# Reshaping an antibody interface against a Ningiella antitoxin

The target was an MbcA/ParS/Xre antitoxin family protein from Ningiella, possibly a single domain of it.

Target sequence: MKEIDNLIEHANSKSSQRLLDYLVMTMGDDAETINAWLNTPKKALKNQTPSEQLNTEEGCERVIAMLRKILEQDSRIG

Starting antibody Fv: VH: EVKLVESGGGLVQPGGSRKLSCAASGFTFDDSIMAWVRQAPGKGPEWVAFIFQDGFLKYYADTVTGRFTISRENAKNTLYLEMSSLRSEDTAMYYCARVGSRYSPGFALDYWGQGTSVTVSS VL: DVVMTQTPLSLPVSLGDQASISCRSSQSLLHSNGNSFLHWYLQKPGQSPKLLIYKVSNRASGVPDRFSGSGSGTDFTLKISRVEAEDLGVYFCSQFLLGRITFGGGTKLEIK

Backbone model:
């Protein structure tokens, strides 16, 4: 069983692979760091956690958009 | 079967521009990260760029940053590479490649096209 | 940038020999979860590269079991237990780390 896949088992299946790619690109292949991020309330989500967003396609896209913004600020060129 | 077919190469003068295309079939194109890799004669491959499934996140090698733009049209199953300010060291075979997912094959380039040749000659 | 160094540059063999190719990275490729995104490709003359081994030791679809990969951290090895004519060509290792891909310079496997 894939360790990081367990953290988003509840995620909408259409977005789950892309979400994993964004998580790993942002934080590395590190389940502990990813789990902490997914379960920390965010102002941009009205103090809900990213994990709480993942049961709908719209919620997954919101989380992906957050990760994209983080990567744009910490871009390794692009 | 997965198929990637590059086109748009040719001879170009230094400082010139060229746009490469890659037609993809045999898989769900918008589910895959895609890449361009080049190989100069007698040399090993050099990664040029990759682009995420949704077209928003793009990474470039330092050697091409600011001169090359990767893009995709998911509705047309097509990947692009726009090259400008071309130099002699950009002379290479340019390959389109599919980037595999994290678990399998771990961001490996699991399918490559046949390549299209770009020659920058003064 | 992660530099990938392959040895030897050329490896002459007789058919049926065992072959061993080394790849070394300038920094560790080991993630905290035990994964390393270290891959091997074979490029036959006149062809594009084809994926052979991914994530150190996993054979790509259709790759015979005479190919095996091993290693950890910075040192990786590809072995061919019994070289066949179809195995001749140039082998490249590659790595993926933090959104960048780099390749080794290649090892040419050729007949003595």
């Amino acid at each position: 069983m894939k360790e990081i896949d367990n953290l988003i088992e509840h995620a909408n299946s259409k977005s789950s692979q892309r979400l994993l790619d964004y998580l790993v690109m942002t934080m590395g292949d590190d389940a502990e760091t990813i789990n902490a991020w997914l379960n920390t309330p965010k102002k941009a989500l009205k103090n809900q956690t990213p994990s709480e967003q993942l049961n709908t396609e719209e919620g997954c896209e919101r989380v992906i958009a957050m990760l994209r913004k983080i990567l744009e600020q910490d871009s390794r060129i692009g | 079967e997965v198929k990637l077919v590059e086109s748009g190469g040719g001879l170009v003068q230094p400082g010139g521009s060229r746009k490469l295309s890659c037609a993809a079939s045999g898989f769900t194109f918008d589910d895959s990260i895609m890449a361009w890799v080049r190989q100069a004669p007698g040399k090993g491959p050099e990664w040029v760029a990759f682009i995420f499934q949704d077209g928003f996140l793009k990474y470039y090698a330092d050697t091409v940053t600011g001169r090359f733009t990767i893009s995709r049209e998911n509705a047309k199953n097509t990947l692009y590479l726009e090259m400008s300010s071309l130099r002699s060291e950009d002379t290479a075979m340019y390959y389109c490649a599919r980037v595999g997912s994290r678990y399998s094959p771990g961001f490996a380039l699991d399918y490559w096209g046949q390549g299209t040749s770009v020659t920058v000659s003064s | 940038d992660v530099v990938m160094t392959q040895t030897p540059l050329s490896l002459p063999v007789s058919l049926g020999d065992q072959a061993s190719i080394s790849c070394r990275s300038s920094q560790s490729l080991l993630h905290s979860n035990g994964n390393s995104f270290l891959h091997w490709y074979l490029q036959k003359p006149g062809q594009s590269p084809k994926l052979l081994i991914y994530k150190v030791s996993n054979r790509a679809s259709g790759v015979p079991d005479r190919f095996s990969g091993s290693g950890s951290g910075t040192d990786f090895t590809l072995k061919i237990s019994r070289v066949e004519a179809e195995d001749l060509g140039v082998y490249f290792c590659s790595q993926f780390l933090l959104g960048r891909i780099t390749f080794g310079g290649g090892t040419k496997l050729e007949i003595k």

The site centered on a target helix carrying Arg18, Asp21, Tyr22 and Met25, which heavy-chain CDR-H2 covered while also reaching Arg68 and Leu71. Light-chain CDR-L1 surrounded Asp29 in a neighboring target loop, and CDR-H3 lay near the target's N-terminus.

Residues are numbered sequentially along each chain, not by an antibody scheme. All structures and outcomes were computed, and none was tested experimentally.

## Around target Met25 and Asp29

In round 1, heavy-chain Y59L+Y103F weakened predicted binding. Leucine only grazed target Met25, where tyrosine had packed, and phenylalanine lost the contacts with target Lys2 and Asp5. New light-chain contacts apparently did not compensate.

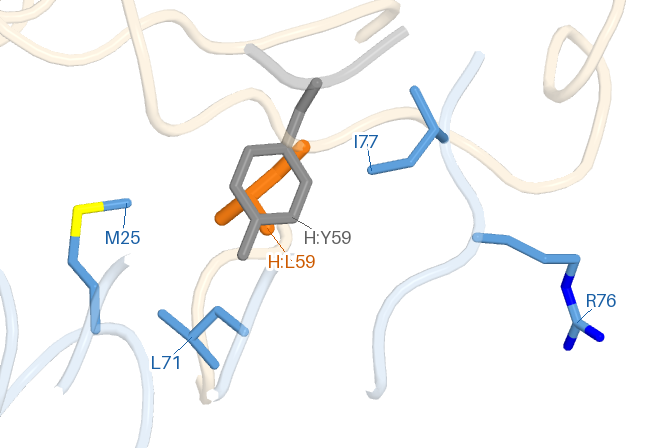
Heavy-chain Y59L beside target Met25 and Leu71, with the old side chain gray, the new one orange and target residues blue. Only one of the repeated predictions is pictured each time, with dashes for its possible hydrogen bonds; the text counts only contacts that most of the models share.

Round 2, heavy-chain Y59F + light-chain F37K, reduced predicted affinity. Phenylalanine lost steady contact with target Met25. Lysine formed a salt bridge with target Asp29, but the pose shifted, and heavy-chain Arg102 and light-chain Asn35 lost their bonds to that aspartate. The new charge may simply have displaced existing partners.

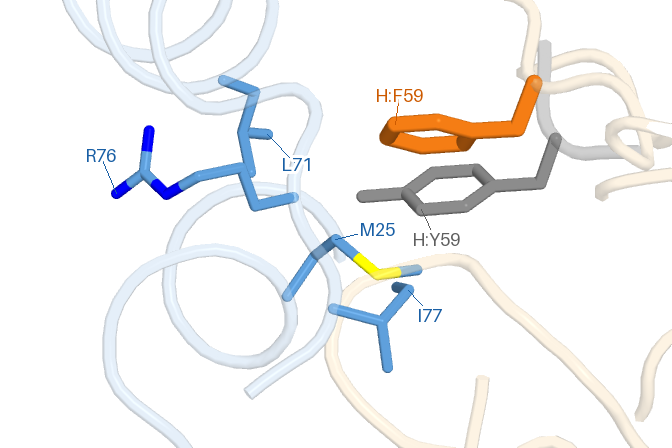
Heavy-chain Y59F beside target Met25 and Leu71.

With heavy-chain Y103D + light-chain N33K in round 3, the modelled grip neither tightened nor loosened. Aspartate sat near the like-charged target Asp5, and lysine gave up asparagine's hydrogen bonds to target Asp29. New heavy-chain contacts with target Met25 may have offset this. The starting design stayed.

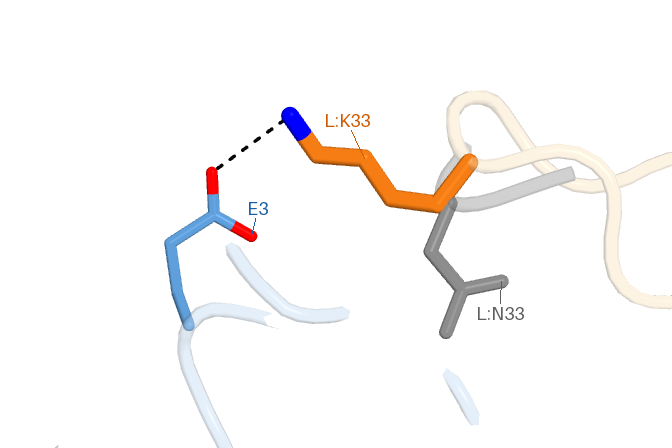
Light-chain N33K near target Glu3, with the old binder laid onto the new pose.

Following heavy-chain F50Q + light-chain N35S in round 4, predicted binding was greatly reduced. Phenylalanine had packed against target Met25, and asparagine had hydrogen-bonded to target Asp29. The variant could not be placed reliably, perhaps because glutamine was too polar or serine too short.

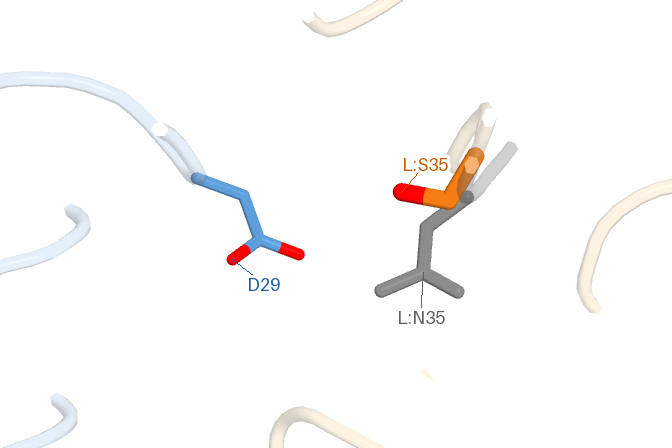
Light-chain N35S beside target Asp29.

Round 5 set heavy-chain Y59W + light-chain S32Y against the running best, and the predicted advantage went to the running best. Tryptophan reached beyond target Met25 to Leu71, Arg76 and Ile77, while tyrosine packed against target Asp30. These added contacts did not explain the decline.

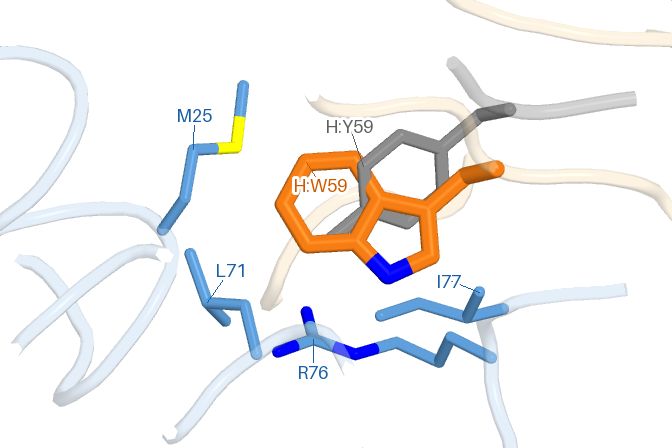
Heavy-chain Y59W among target Met25, Leu71, Arg76 and Ile77.

## CDR-H2 and the central helix

In round 6, heavy-chain D54Y + light-chain S32K weakened predicted binding. Aspartate had formed salt bridges with target Arg18 and Arg68 and a hydrogen bond to Tyr22. In a different pose, tyrosine lay against target Gln17, Leu20 and Asp21, and lysine found no steady partner. Losing the charge between two arginines was a plausible cause.

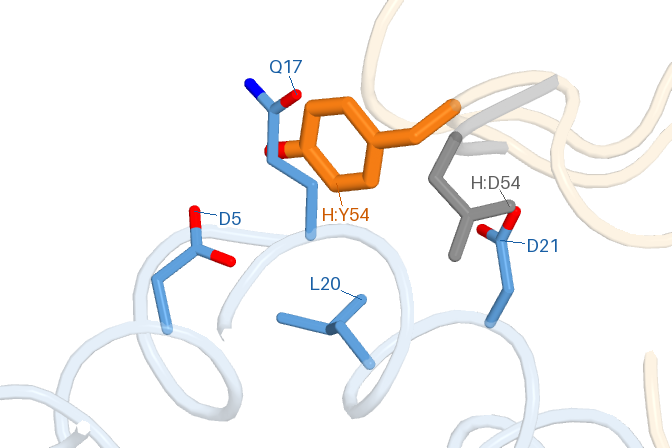
Heavy-chain D54Y near target Gln17, Leu20 and Asp21, with the old binder laid onto the new pose.

Round 7, heavy-chain F52L + light-chain G99P, enhanced predicted affinity and became the running best. Leucine kept phenylalanine's contacts with target Asp21, Tyr22 and Met25. Proline made no steady contact, but neighboring light-chain Leu98 now packed against target Val24 and Met25. Proline may have stiffened CDR-L3 favorably, though neither substitution was tested alone.

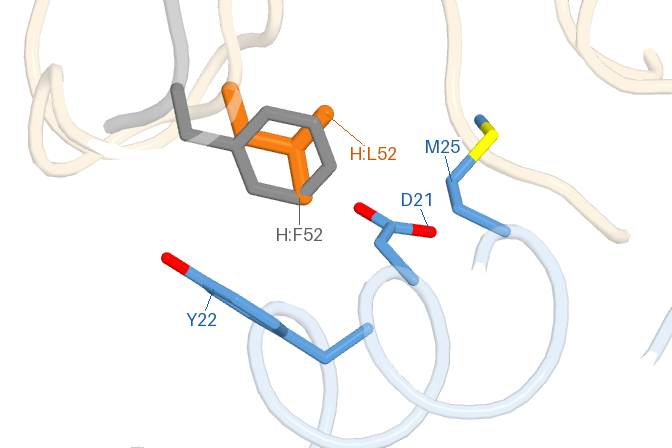
Heavy-chain F52L against target Asp21, Tyr22 and Met25.

With heavy-chain L52T + light-chain F37Y in round 8, the modelled grip loosened sharply, leaving no trustworthy pose. Threonine offered less nonpolar surface for target Tyr22 and Met25, and tyrosine added a hydroxyl to the ring that had rested on target Asp29. Either could have been responsible.

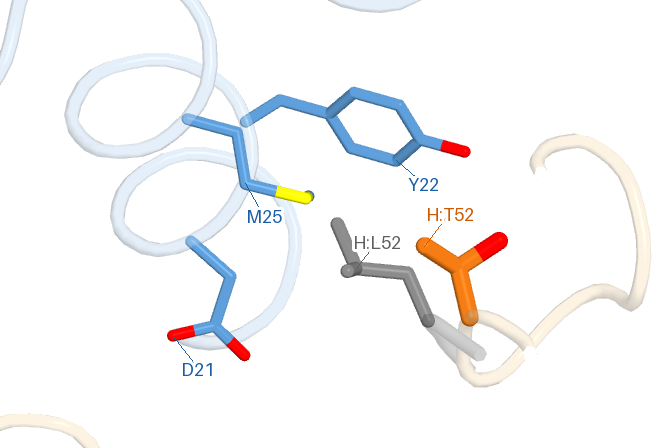
Heavy-chain L52T beside target Asp21, Tyr22 and Met25.

Following heavy-chain F50R+L52E+Y59F + light-chain S32I in round 9, predicted binding was greatly reduced, and the pose was uncertain. All three heavy-chain positions had packed against target Met25. Putting two charges on that nonpolar patch, one also near target Asp21, was probably costly.

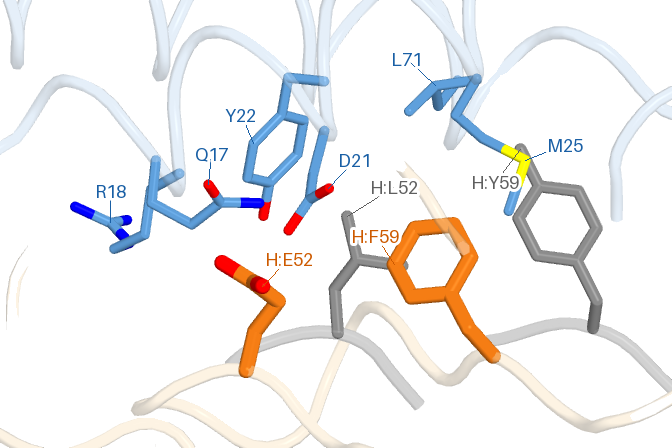
Heavy-chain L52E+Y59F near target Asp21, Tyr22 and Met25.

Round 10 compared heavy-chain S32Y+L52F+F56L + light-chain R100Y with the running best, and the predicted advantage went to the variant, which was carried forward. The restored phenylalanine covered the same target residues as leucine, and heavy-chain Leu56 kept the contact with target Arg68. The new heavy-chain and light-chain tyrosines only brushed target Gln17 and Arg76, respectively, while heavy-chain Ser101 gained a hydrogen bond to Gln17. No single substitution could be credited.

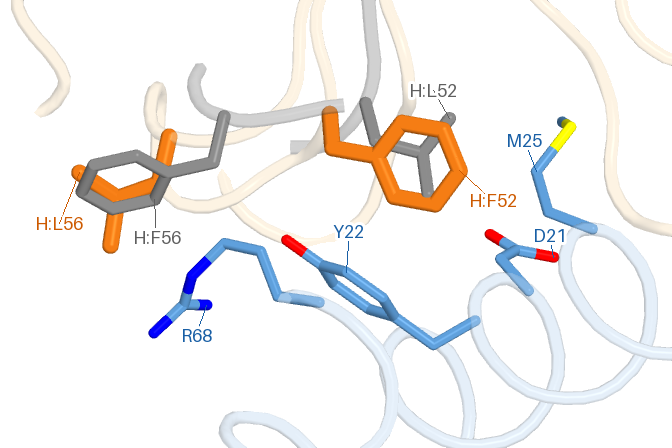
Heavy-chain L52F+F56L beside target Asp21, Tyr22, Met25 and Arg68.

## The acidic patches and the Arg68 edge

In round 11, heavy-chain G55E+R102S left predicted binding essentially unchanged and was not kept. Glutamate, like glycine, made no steady contact. Arginine had formed salt bridges with target Asp5 and Asp29, whereas serine hydrogen-bonded to target Asp21 and touched Val24. With neighboring CDR-H3 residues also gaining contacts, one arrangement seemed to replace another.

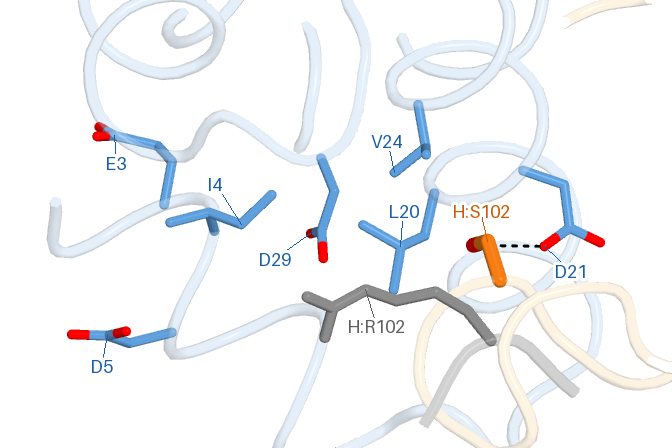
Heavy-chain R102S among target Asp5, Asp21, Val24 and Asp29.

Round 12, heavy-chain L56V + light-chain S32G, greatly reduced predicted affinity. Valine still touched target Arg68, and glycine replaced a serine that had only skimmed target Asp29 and Asp30. Heavy-chain Asp54 and Arg102 lost packing against target Tyr22 and Leu20, respectively, but such modest changes hardly accounted for the drop.

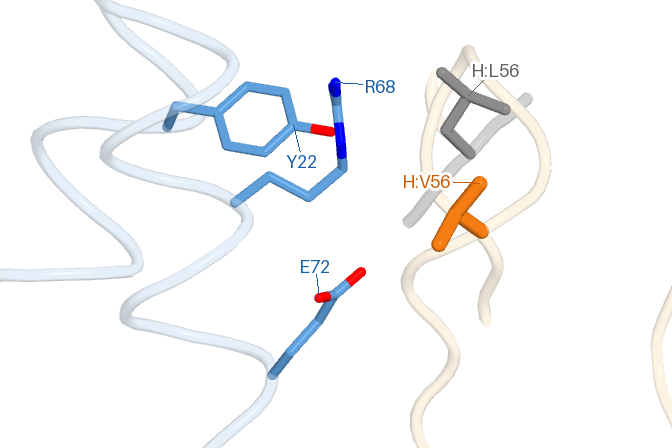
Heavy-chain L56V near target Tyr22, Arg68 and Glu72.

With heavy-chain I33R + light-chain S32N in round 13, the modelled grip tightened, giving a new running best. Arginine kept isoleucine's packing against target Asp21 and added a salt bridge. Asparagine, longer than serine, hydrogen-bonded to target Asp30, and light-chain Asn33 gained a bond to the backbone of target Ala31. Both substitutions supplied donors to acidic side chains, so either may have helped.

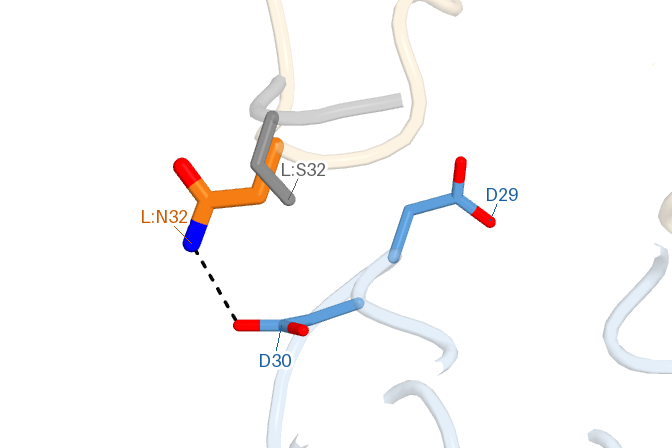
Light-chain S32N beside target Asp29 and Asp30.

## The polar network around target Arg18 and Asp21

Following heavy-chain Q53Y+L57Y in round 14, predicted binding was greatly reduced, and no dependable pose emerged. Glutamine had packed against target Arg18 and hydrogen-bonded to Asp21, while leucine had fitted against target Tyr22 and Leu71. The bulky rings may have crowded this surface.

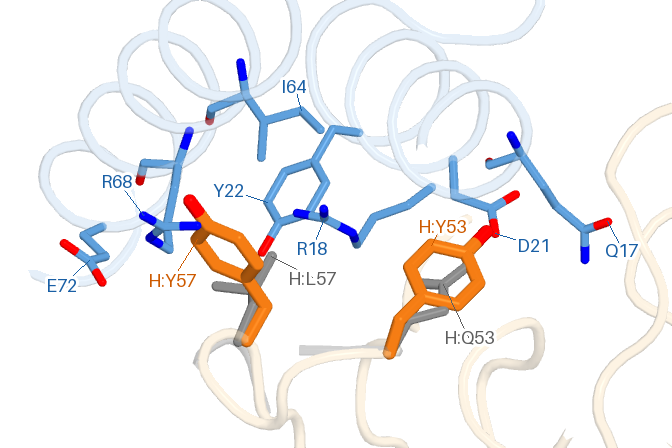
Heavy-chain Q53Y+L57Y near target Arg18, Asp21 and Tyr22, with the variant laid onto the earlier pose.

Round 15 set heavy-chain D54Y + light-chain F37L against the running best, which held a large predicted advantage. The variant's placement was unreliable. As in round 6, it lacked the charge that had paired with target Arg18 and Arg68, and it also lacked the ring against target Asp29.

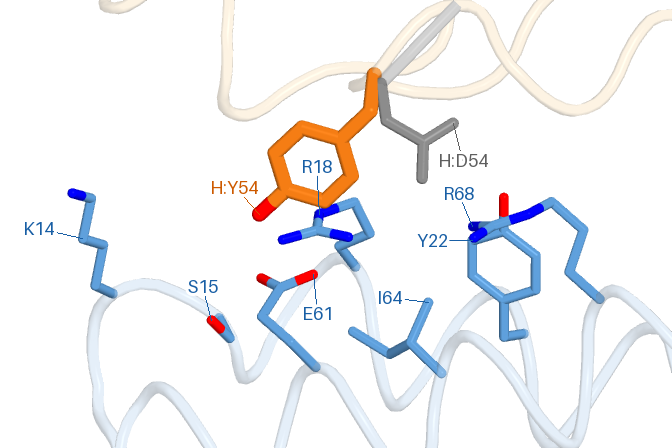
Heavy-chain D54Y near target Arg18, Tyr22 and Arg68, with the variant laid onto the earlier pose.

In round 16, heavy-chain Q53N+Y103V severely weakened predicted binding. Asparagine still touched target Arg18 but lost the hydrogen bond to Asp21. The pose shifted, and heavy-chain Asp54 lost its salt bridge with target Arg68. Since both tyrosine and valine had only marginal contact, the shortened glutamine was the likelier cause.

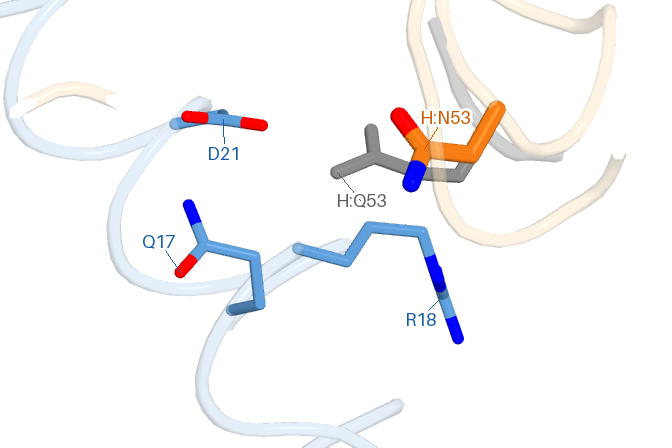
Heavy-chain Q53N beside target Gln17, Arg18 and Asp21.

Round 17, heavy-chain R33I+L56F+R102S + light-chain N32S, greatly reduced predicted affinity. Isoleucine lost the salt bridge with target Asp21, and heavy-chain Ser102 traded bridges with target Glu3, Asp5 and Asp29 for hydrogen bonds to Leu20 and Asp21. Phenylalanine still touched target Arg68, and light-chain Ser32 kept a hydrogen bond to target Asp30. Because R102S had been tolerated in round 11, the reversals or the removal of both arginines together probably mattered more.

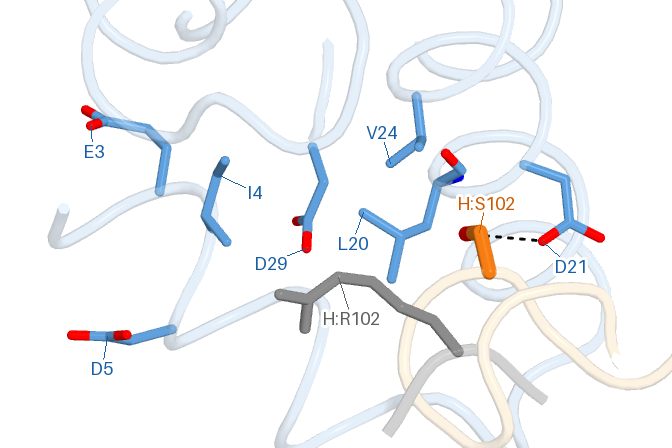
Heavy-chain R102S among target Glu3, Asp5, Leu20, Asp21 and Asp29.

## The assembled interface

The best design came from round 13 and was predicted to bind far better than the start, with a confidently modelled interface. It carried heavy-chain S32Y+I33R+F56L and light-chain S32N+G99P+R100Y.

Final sequence: VH: EVKLVESGGGLVQPGGSRKLSCAASGFTFDDYRMAWVRQAPGKGPEWVAFIFQDGLLKYYADTVTGRFTISRENAKNTLYLEMSSLRSEDTAMYYCARVGSRYSPGFALDYWGQGTSVTVSS VL: DVVMTQTPLSLPVSLGDQASISCRSSQSLLHNNGNSFLHWYLQKPGQSPKLLIYKVSNRASGVPDRFSGSGSGTDFTLKISRVEAEDLGVYFCSQFLLPYITFGGGTKLEIK

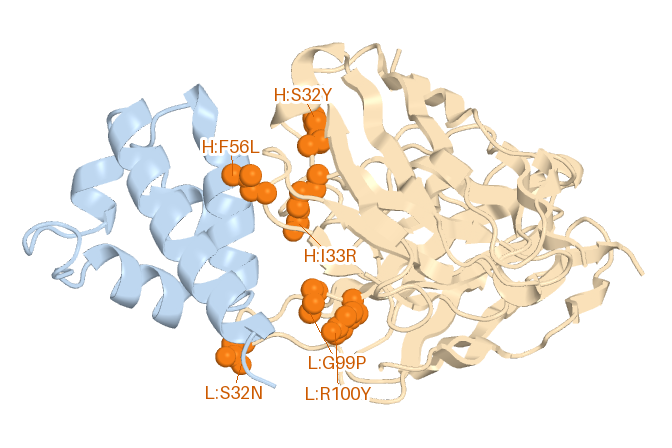
The final complex, with the target pale blue, the binder pale orange and side chains that differ from the start as orange spheres.

## What the target wants from a binder

Because substitutions always came in groups, preferences at individual positions remained inferences.

Around target Tyr22 and Met25, the predictions favored nonpolar packing from the heavy chain: Phe50, phenylalanine or leucine at 52, Leu57 and Tyr59. Alongside, they favored heavy-chain Asp54 between target Arg18 and Arg68, with Leu56 against Arg68. Target Asp21 suited the long hydrogen-bond donors of heavy-chain Arg33 and Gln53.

At target Asp29 and Asp30, the predictions favored neutral donors, notably light-chain Asn32 and Asn35, beside light-chain Phe37. Heavy-chain Arg102 complemented the acidic N-terminus but was replaceable in one setting.

The predictions disfavored variants that put polar or charged side chains at heavy-chain 50 or 52, resized heavy-chain Gln53, or replaced heavy-chain Asp54, heavy-chain Tyr59 or light-chain Phe37. Extra bulk or an extra salt bridge was not enough by itself, and the favored designs kept the existing network intact while adding to it.